Engineer: Two sequences to start. The target is a DUF6378 domain-containing protein, shown here as what may be one domain of it: MNRKQILNEAEKCVCQDREQQYGAPENSFGAIASLWNSYIESYDMKLVSKDGIVCTLDAHDVGIMMCLFKVARIAGGQTKADNYIDLAGYAACAGEIACKGE
The binder is a 91-residue minibinder, and this is its starting design: SFIRLLEKVIEHAENLIKLLEENGDGEEYIESLKKIKKKAKELLEEVKKNGDDDDDNEEIRRKVQKLVIKLIQYKLSVFFGDGDFIDDDDN
What does the site look like?

Analyst: It is mostly helical. Greasy target residues (F29, I32, L35, W36, M66) sit among tyrosines (Y22, Y39, Y43, Y90) and serines (S28, S34, S38, S42), with charge at R18, E41, D44 and R73. The binder lays helices 1 and 3 across it. In helix 3, binder I72, L76 and F80 cover the greasy part; in helix 1, binder L5 rests on the target's S38 and Y39; in the loop after helix 3, binder D82 and D84 pair with the target's K70 and R73. Every structure and every binding outcome we discuss is computed; none has been measured.

Engineer: The first step is K8R/R61I/I72V. In the starting design, K8 hydrogen-bonds the target's S34 and S38, R61 packs against Y43, and I72 covers I32, L35 and W36. Is the variant expected to keep, gain or lose binding?

Analyst: It is predicted to keep it, so the running best stays as it is. R8 holds both serines and I61 still covers Y43, but V72 reaches only I32. Binder L71 and K75 pick up L35 and I32, which may offset the smaller valine.

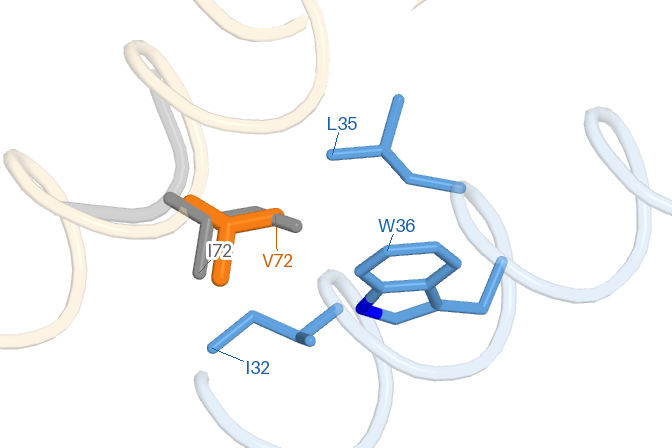
Close-up of I72V beside the target's I32, L35 and W36, with the old side chain in gray, the new one in orange and the target's residues in blue. In every panel, a dashed line is a polar contact in that particular model; the text follows the consensus of the predictions, so the two can differ.

Engineer: Next, V64I alone. V64 is in helix 3 and has no steady contact with the target. Is it worth pursuing for binding?

Analyst: Yes, it is predicted to bind better, and it becomes the running best. I64 doesn't touch the target steadily either. Around it, the backbones of binder S1 and R61 gain hydrogen bonds to the target's S42 and Y43, and L5 reaches S42. The larger greasy side chain may support the binder's own packing, an indirect effect at most.

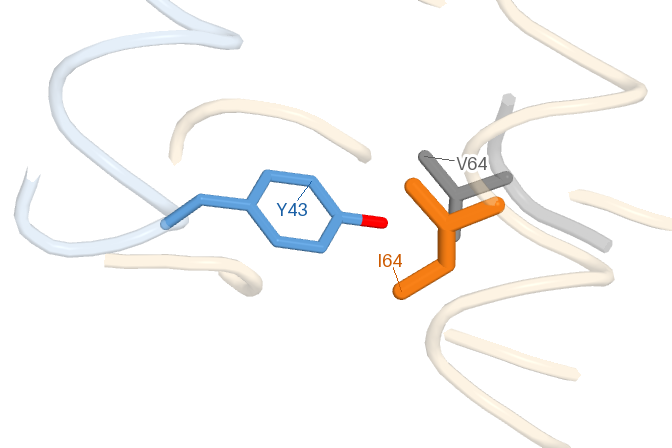
Close-up of V64I near the target's Y43.

Engineer: On that design, S1H/F2M/D25W. The backbone of S1 hydrogen-bonds the target's S42, F2 packs on S42 and Y43, and D25, in a loop, hydrogen-bonds Y22. Where does the variant land relative to the running best?

Analyst: Below it, by prediction. The model gives no trustworthy placement for the three new residues, so there are no new contacts to read. D25W swaps a small charged side chain for a large aromatic one, which may not suit that spot, but the three mutations can't be separated.

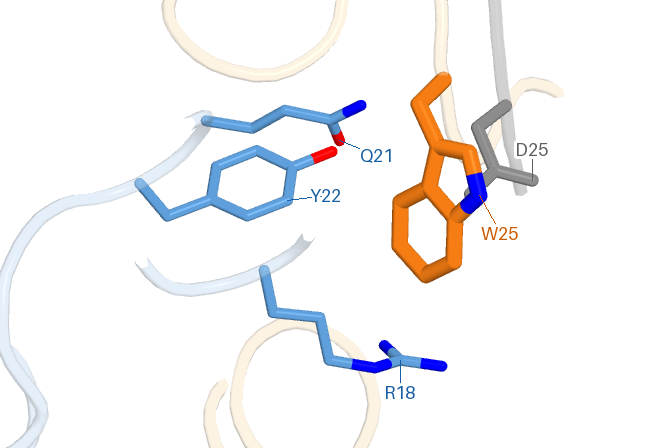
Close-up of D25W near the target's R18, Q21 and Y22.

Engineer: Then V9I/Q65R, again on the V64I design. V9, in helix 1, has no steady target contact. Q65, in helix 3, hydrogen-bonds the target's Y39 and packs on Y39 and Y43. Does binding hold, rise or fall?

Analyst: It is expected to rise, and both mutations are carried forward. R65 keeps the hydrogen bond and the packing on Y39 but gives up Y43, while neighboring V68 now meets Y39. I9 still touches nothing on the target. Those contacts don't explain the gain, and it can't be assigned to either mutation.

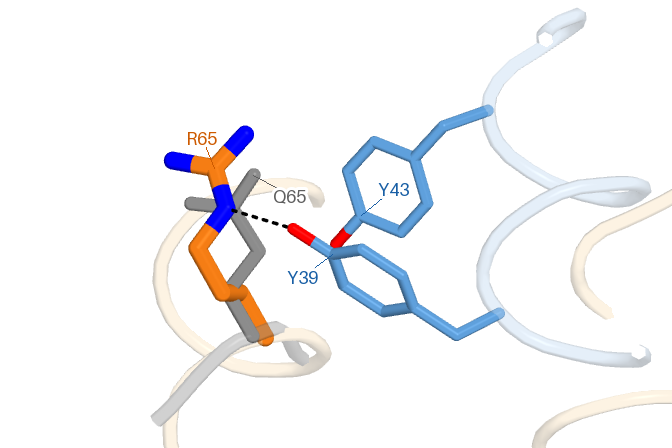
Close-up of Q65R beside the target's Y39 and Y43.

Engineer: Now L76M/F79Y/F80L, all in helix 3. L76 packs on the target's I32, M66 and Y90; F79 on Y22 and S28; F80 on P25, S28, F29 and Y90. Worth pursuing?

Analyst: No, the prediction is that it binds worse. Y79 keeps its contacts, M76 loses Y90, and L80 keeps only F29 and Y90. Leucine is smaller than phenylalanine and has no ring, so a poorer fill at position 80 is a plausible cause, not yet an isolated one.

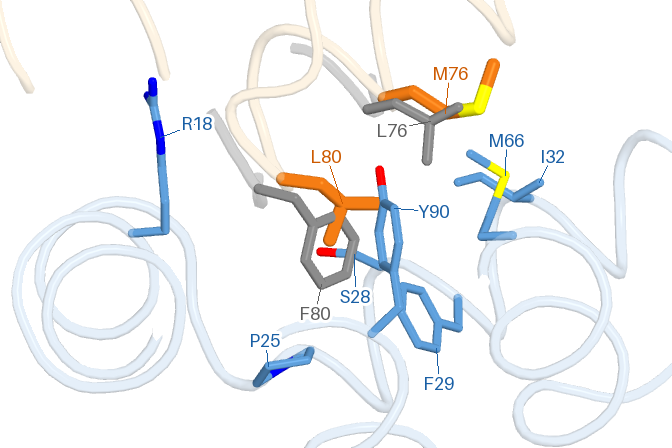
Close-up of F80L and L76M among the target's R18, P25, S28, F29, I32, M66 and Y90.

Engineer: S1A/K8V/I72L comes next. S1's backbone bonds S42, K8 hydrogen-bonds S34 and packs on S38, and I72 covers I32, L35 and W36, all on the target. Above or below the running best?

Analyst: Below, in the model's ranking. A1 and V8 only graze the target, and L72 drops I32. Binder L76 also leaves I32, and F80 leaves P25. A looser greasy contact may be the cost, though no single mutation can be blamed.

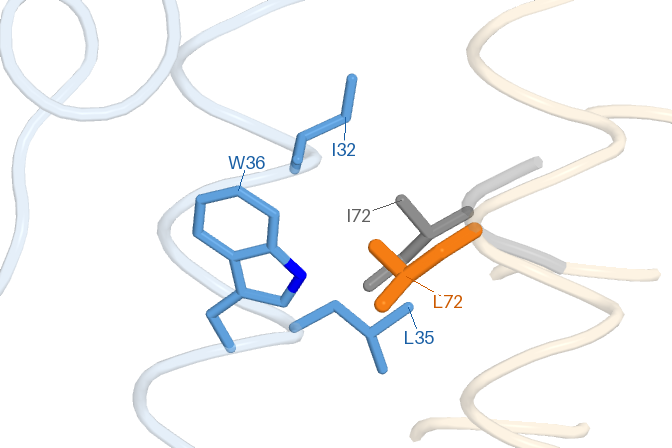
Close-up of I72L beside the target's I32, L35 and W36.

Engineer: S1A again, now as S1A/K8N/I69M. S1 and K8 have the same roles as before, and I69, in helix 3, lightly touches the target's W36. Is binding likely to be kept, gained or lost?

Analyst: Likely lost, according to the prediction. N8 actually holds S34 and S38 by hydrogen bonds, so polar contact there isn't what is missing. M69 has no steady contact, and binder N23, V68 and K75 each lose one. The contacts don't single out a cause.

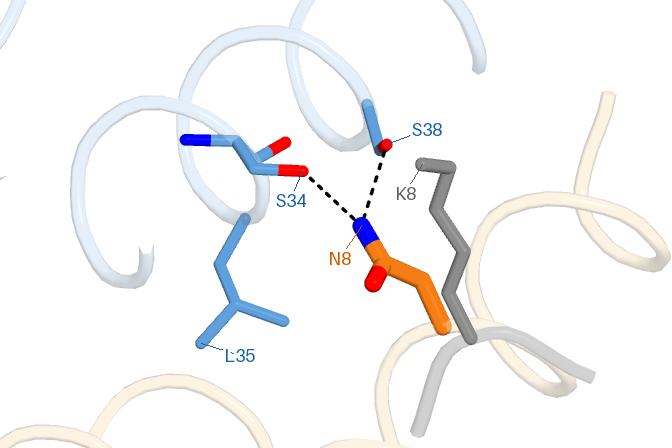
Close-up of K8N near the target's S34, L35 and S38.

Engineer: I60V/V68I, both in helix 3. I60 has no steady target contact; V68 packs on the target's Y39. Is this one worth pursuing?

Analyst: Not by the prediction, which has it binding worse. I68 does gain S38 while keeping Y39. Helix 1 and its lead-in suffer, however: S1 loses its backbone bond to S42, F2 loses Y43 and K8 loses its bond to S34. That weaker hold may outweigh the gain, and I60V could share the blame.

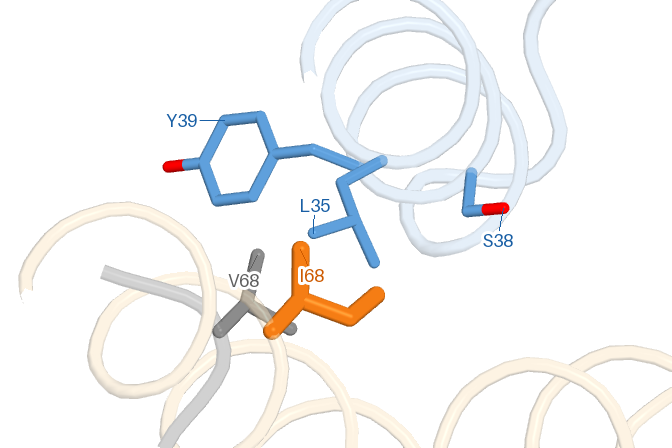
Close-up of V68I beside the target's L35, S38 and Y39.

Engineer: L5F/R61Q/F85I. L5 packs on the target's S38, Y39 and S42. R61 packs on Y43 and bonds it through its backbone. F85, in the final loop, has no steady contact. Where does this land?

Analyst: Under the running best, as predicted. F5 touches the same three residues, but Q61 only grazes S42 and Y43, and F2 lets go of both. Binder D55 also comes near the target's D44, like charge facing like charge, which may add a penalty.

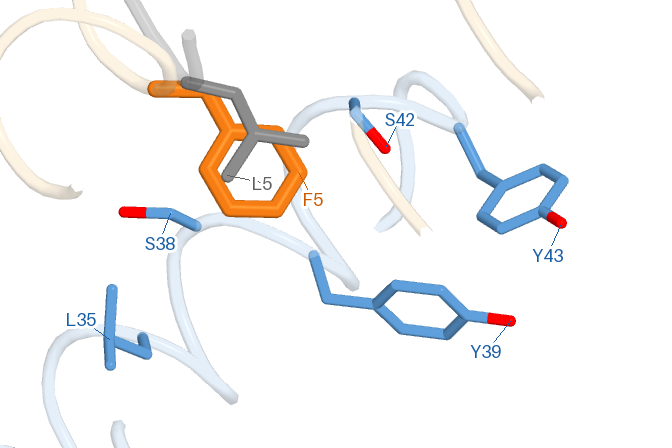
Close-up of L5F near the target's L35, S38, Y39, S42 and Y43.

Engineer: Position 5 again, with L5K/F80V/F85I. L5 has the same contacts, F80 packs on the target's P25, S28, F29 and Y90, and F85 is still without a steady one. Keep, gain or lose?

Analyst: Lose, and by a large margin in the prediction. None of the three new residues can be placed reliably. Valine is much smaller than phenylalanine and probably underfills the greasy pocket, but L5K puts a charge where leucine was, and the step can't divide the damage.

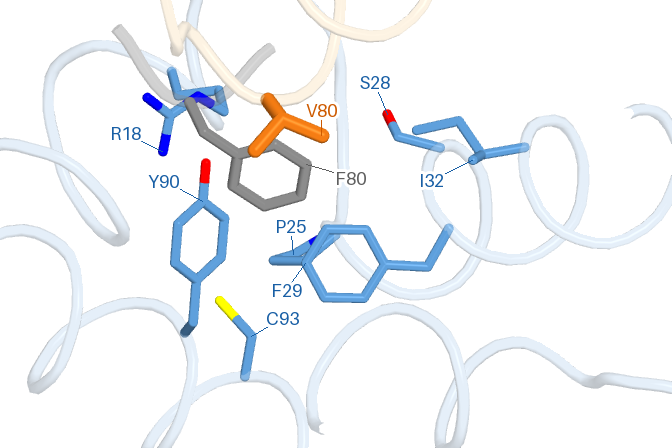
Close-up of F80V among the target's R18, P25, S28, F29, I32, Y90 and C93.

Engineer: L5Y/N23D, both in helix 1. L5 packs as before, and the side chain of N23 hydrogen-bonds the backbone of the target's Q21. Is it worth taking on?

Analyst: No, it is predicted to bind far worse. Again the model can't settle the new residues. Tyrosine is bulkier than leucine and more polar, which may not suit this spot, while N23D adds a negative charge. Either could be responsible.

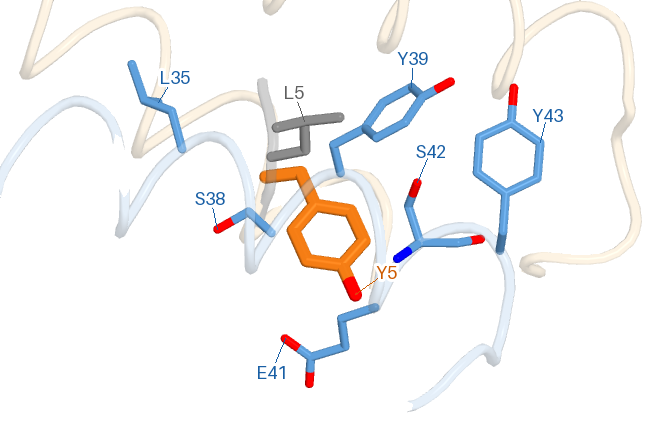
Close-up of L5Y near the target's L35, S38, Y39, E41, S42 and Y43.

Engineer: K75R/D84E, still on the design with V9I, V64I and Q65R. K75, in helix 3, packs on the target's I32 and L35; D84, in the loop, forms salt bridges with K70 and R73. How does it compare with the running best?

Analyst: Above it, by prediction, so both mutations are carried forward. R75 hydrogen-bonds and packs on S28, and E84 keeps R73 but not K70. Binder H12 gains a bond to S34. S1, F2 and K8 lose the same contacts as in the I60V/V68I step, so those losses can evidently be offset. Arginine's extra hydrogen-bonding capacity may help at S28.

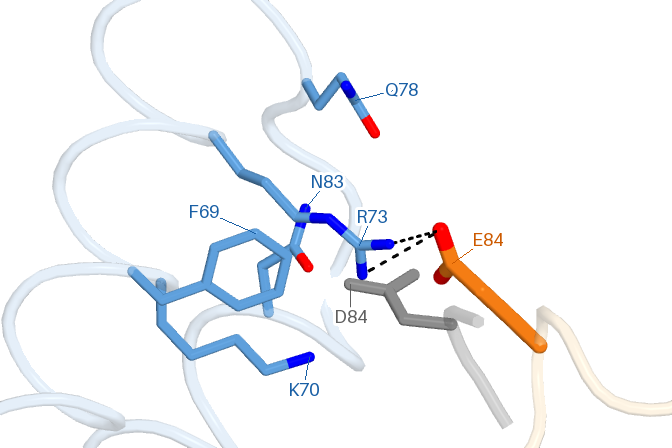
Close-up of D84E near the target's F69, K70, R73, Q78 and N83.

Engineer: L19D/L76M/D82E on that new best. L19, in helix 1, packs on the target's Y22. L76 covers I32, M66 and Y90. D82 pairs with K70, hydrogen-bonds Y90 and sits close to D86. What is expected of binding?

Analyst: A loss. D19 still meets Y22, and E82 keeps K70 but also the unfavorable neighbor D86. M76 and E82 both lose Y90. Binder R4 gains a salt bridge with E41, evidently not enough. Putting a charge in place of leucine against Y22 may hurt, though the three changes came together.

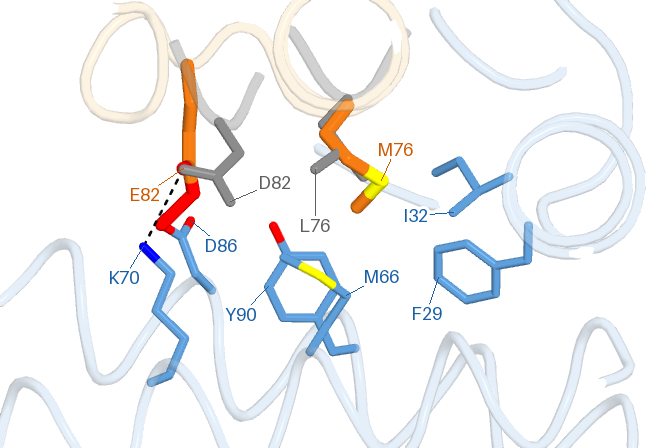
Close-up of D82E and L76M near the target's F29, I32, M66, K70, D86 and Y90.

Engineer: V68I/L76M/F79Y, all tried before in other company. V68 now barely reaches the target's Y39, L76 covers I32, M66 and Y90, and F79 packs on Y22 and S28. Worth pursuing this time?

Analyst: Yes, it is predicted to bind better and becomes the running best. I68 packs on S38 and Y39. M76 trades Y90 for W36. Y79 adds R18 and F29, plus a backbone hydrogen bond to R18, and binder R4 pairs with E41. Broader contact along helix 3 may explain the gain, which belongs to the three together.

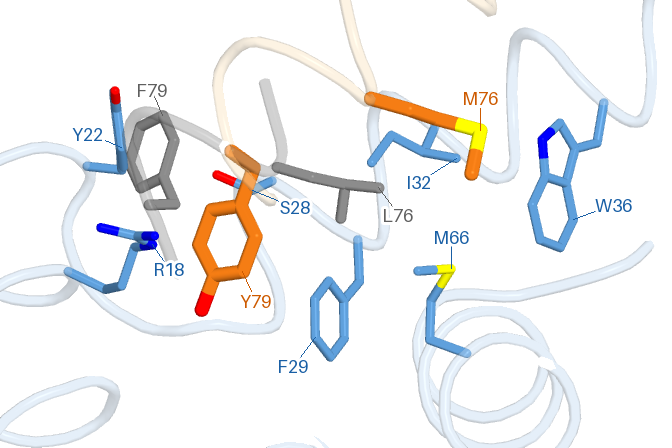
Close-up of F79Y and L76M among the target's R18, Y22, S28, F29, I32, W36 and M66.

Engineer: F80L, now by itself. F80 packs on the target's F29, I32, M66 and Y90. Where does it land?

Analyst: Below the running best, in the prediction. L80 keeps all four contacts and even gains a backbone hydrogen bond to R18. With nothing else changed, the smaller side chain and missing aromatic ring are the likely cost.

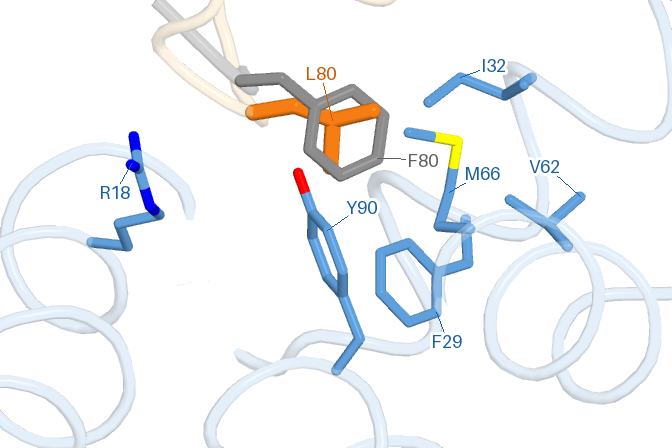
Close-up of F80L among the target's R18, F29, I32, V62, M66 and Y90.

Engineer: And K8I, also alone. K8 only grazes the target's S34 and S38 now. Does binding change?

Analyst: It is expected to stay the same, so the running best stands. I8 grazes the same two serines, and binder M76 loses M66. K8 was probably contributing little by this point.

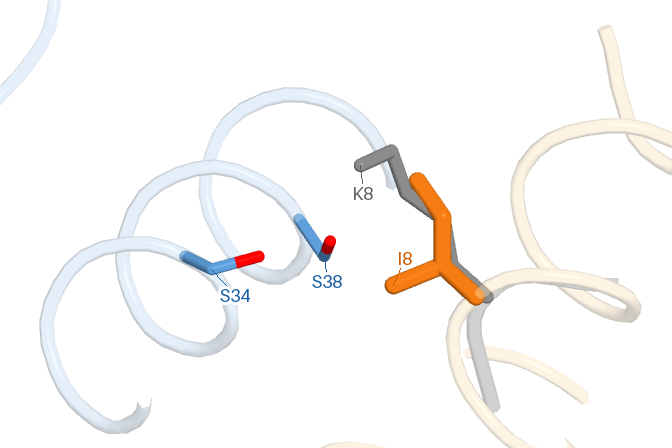
Close-up of K8I beside the target's S34 and S38.

Engineer: So which design is the overall best?

Analyst: The one from the V68I/L76M/F79Y step. It also carries V9I, V64I, Q65R, K75R and D84E, and is predicted to bind far better than the start. Its sequence: SFIRLLEKIIEHAENLIKLLEENGDGEEYIESLKKIKKKAKELLEEVKKNGDDDDDNEEIRRKIRKLIIKLIQYRMSVYFGDGEFIDDDDN

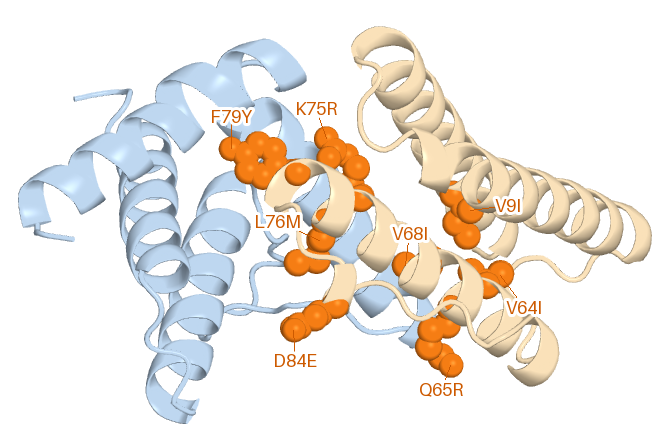
The whole final complex, with the target in pale blue, the binder in pale orange and the side chains that differ from the start as orange spheres.

Engineer: What does this target want from a binder?

Analyst: The predictions favor a greasy, well-filled helix 3. Position 80 wants phenylalanine against the target's F29, I32, M66 and Y90: leucine loses even alone, and valine was in a step that failed badly. Nearby, I72 and M76 cover I32, L35 and W36, and Y79 offers an aromatic ring to Y22 and F29.

Around that core, polar and charged side chains suit the rim: R65 at Y39 and S42, R75 at S28, and acids at 82 and 84 for R73. In helix 1, keep leucine at 5. Phenylalanine, lysine and tyrosine all fall short there, though always alongside other mutations. Position 8 is tolerant, since isoleucine alone changes nothing.

Avoid shrinking position 80, and be wary of a charge at 5 or 19, where the evidence is mixed with other changes. Don't ignore residues that miss the target, either: V64I alone is predicted to help. And a mutation that fails in one combination may still belong in a better one, as V68I, L76M and F79Y all show.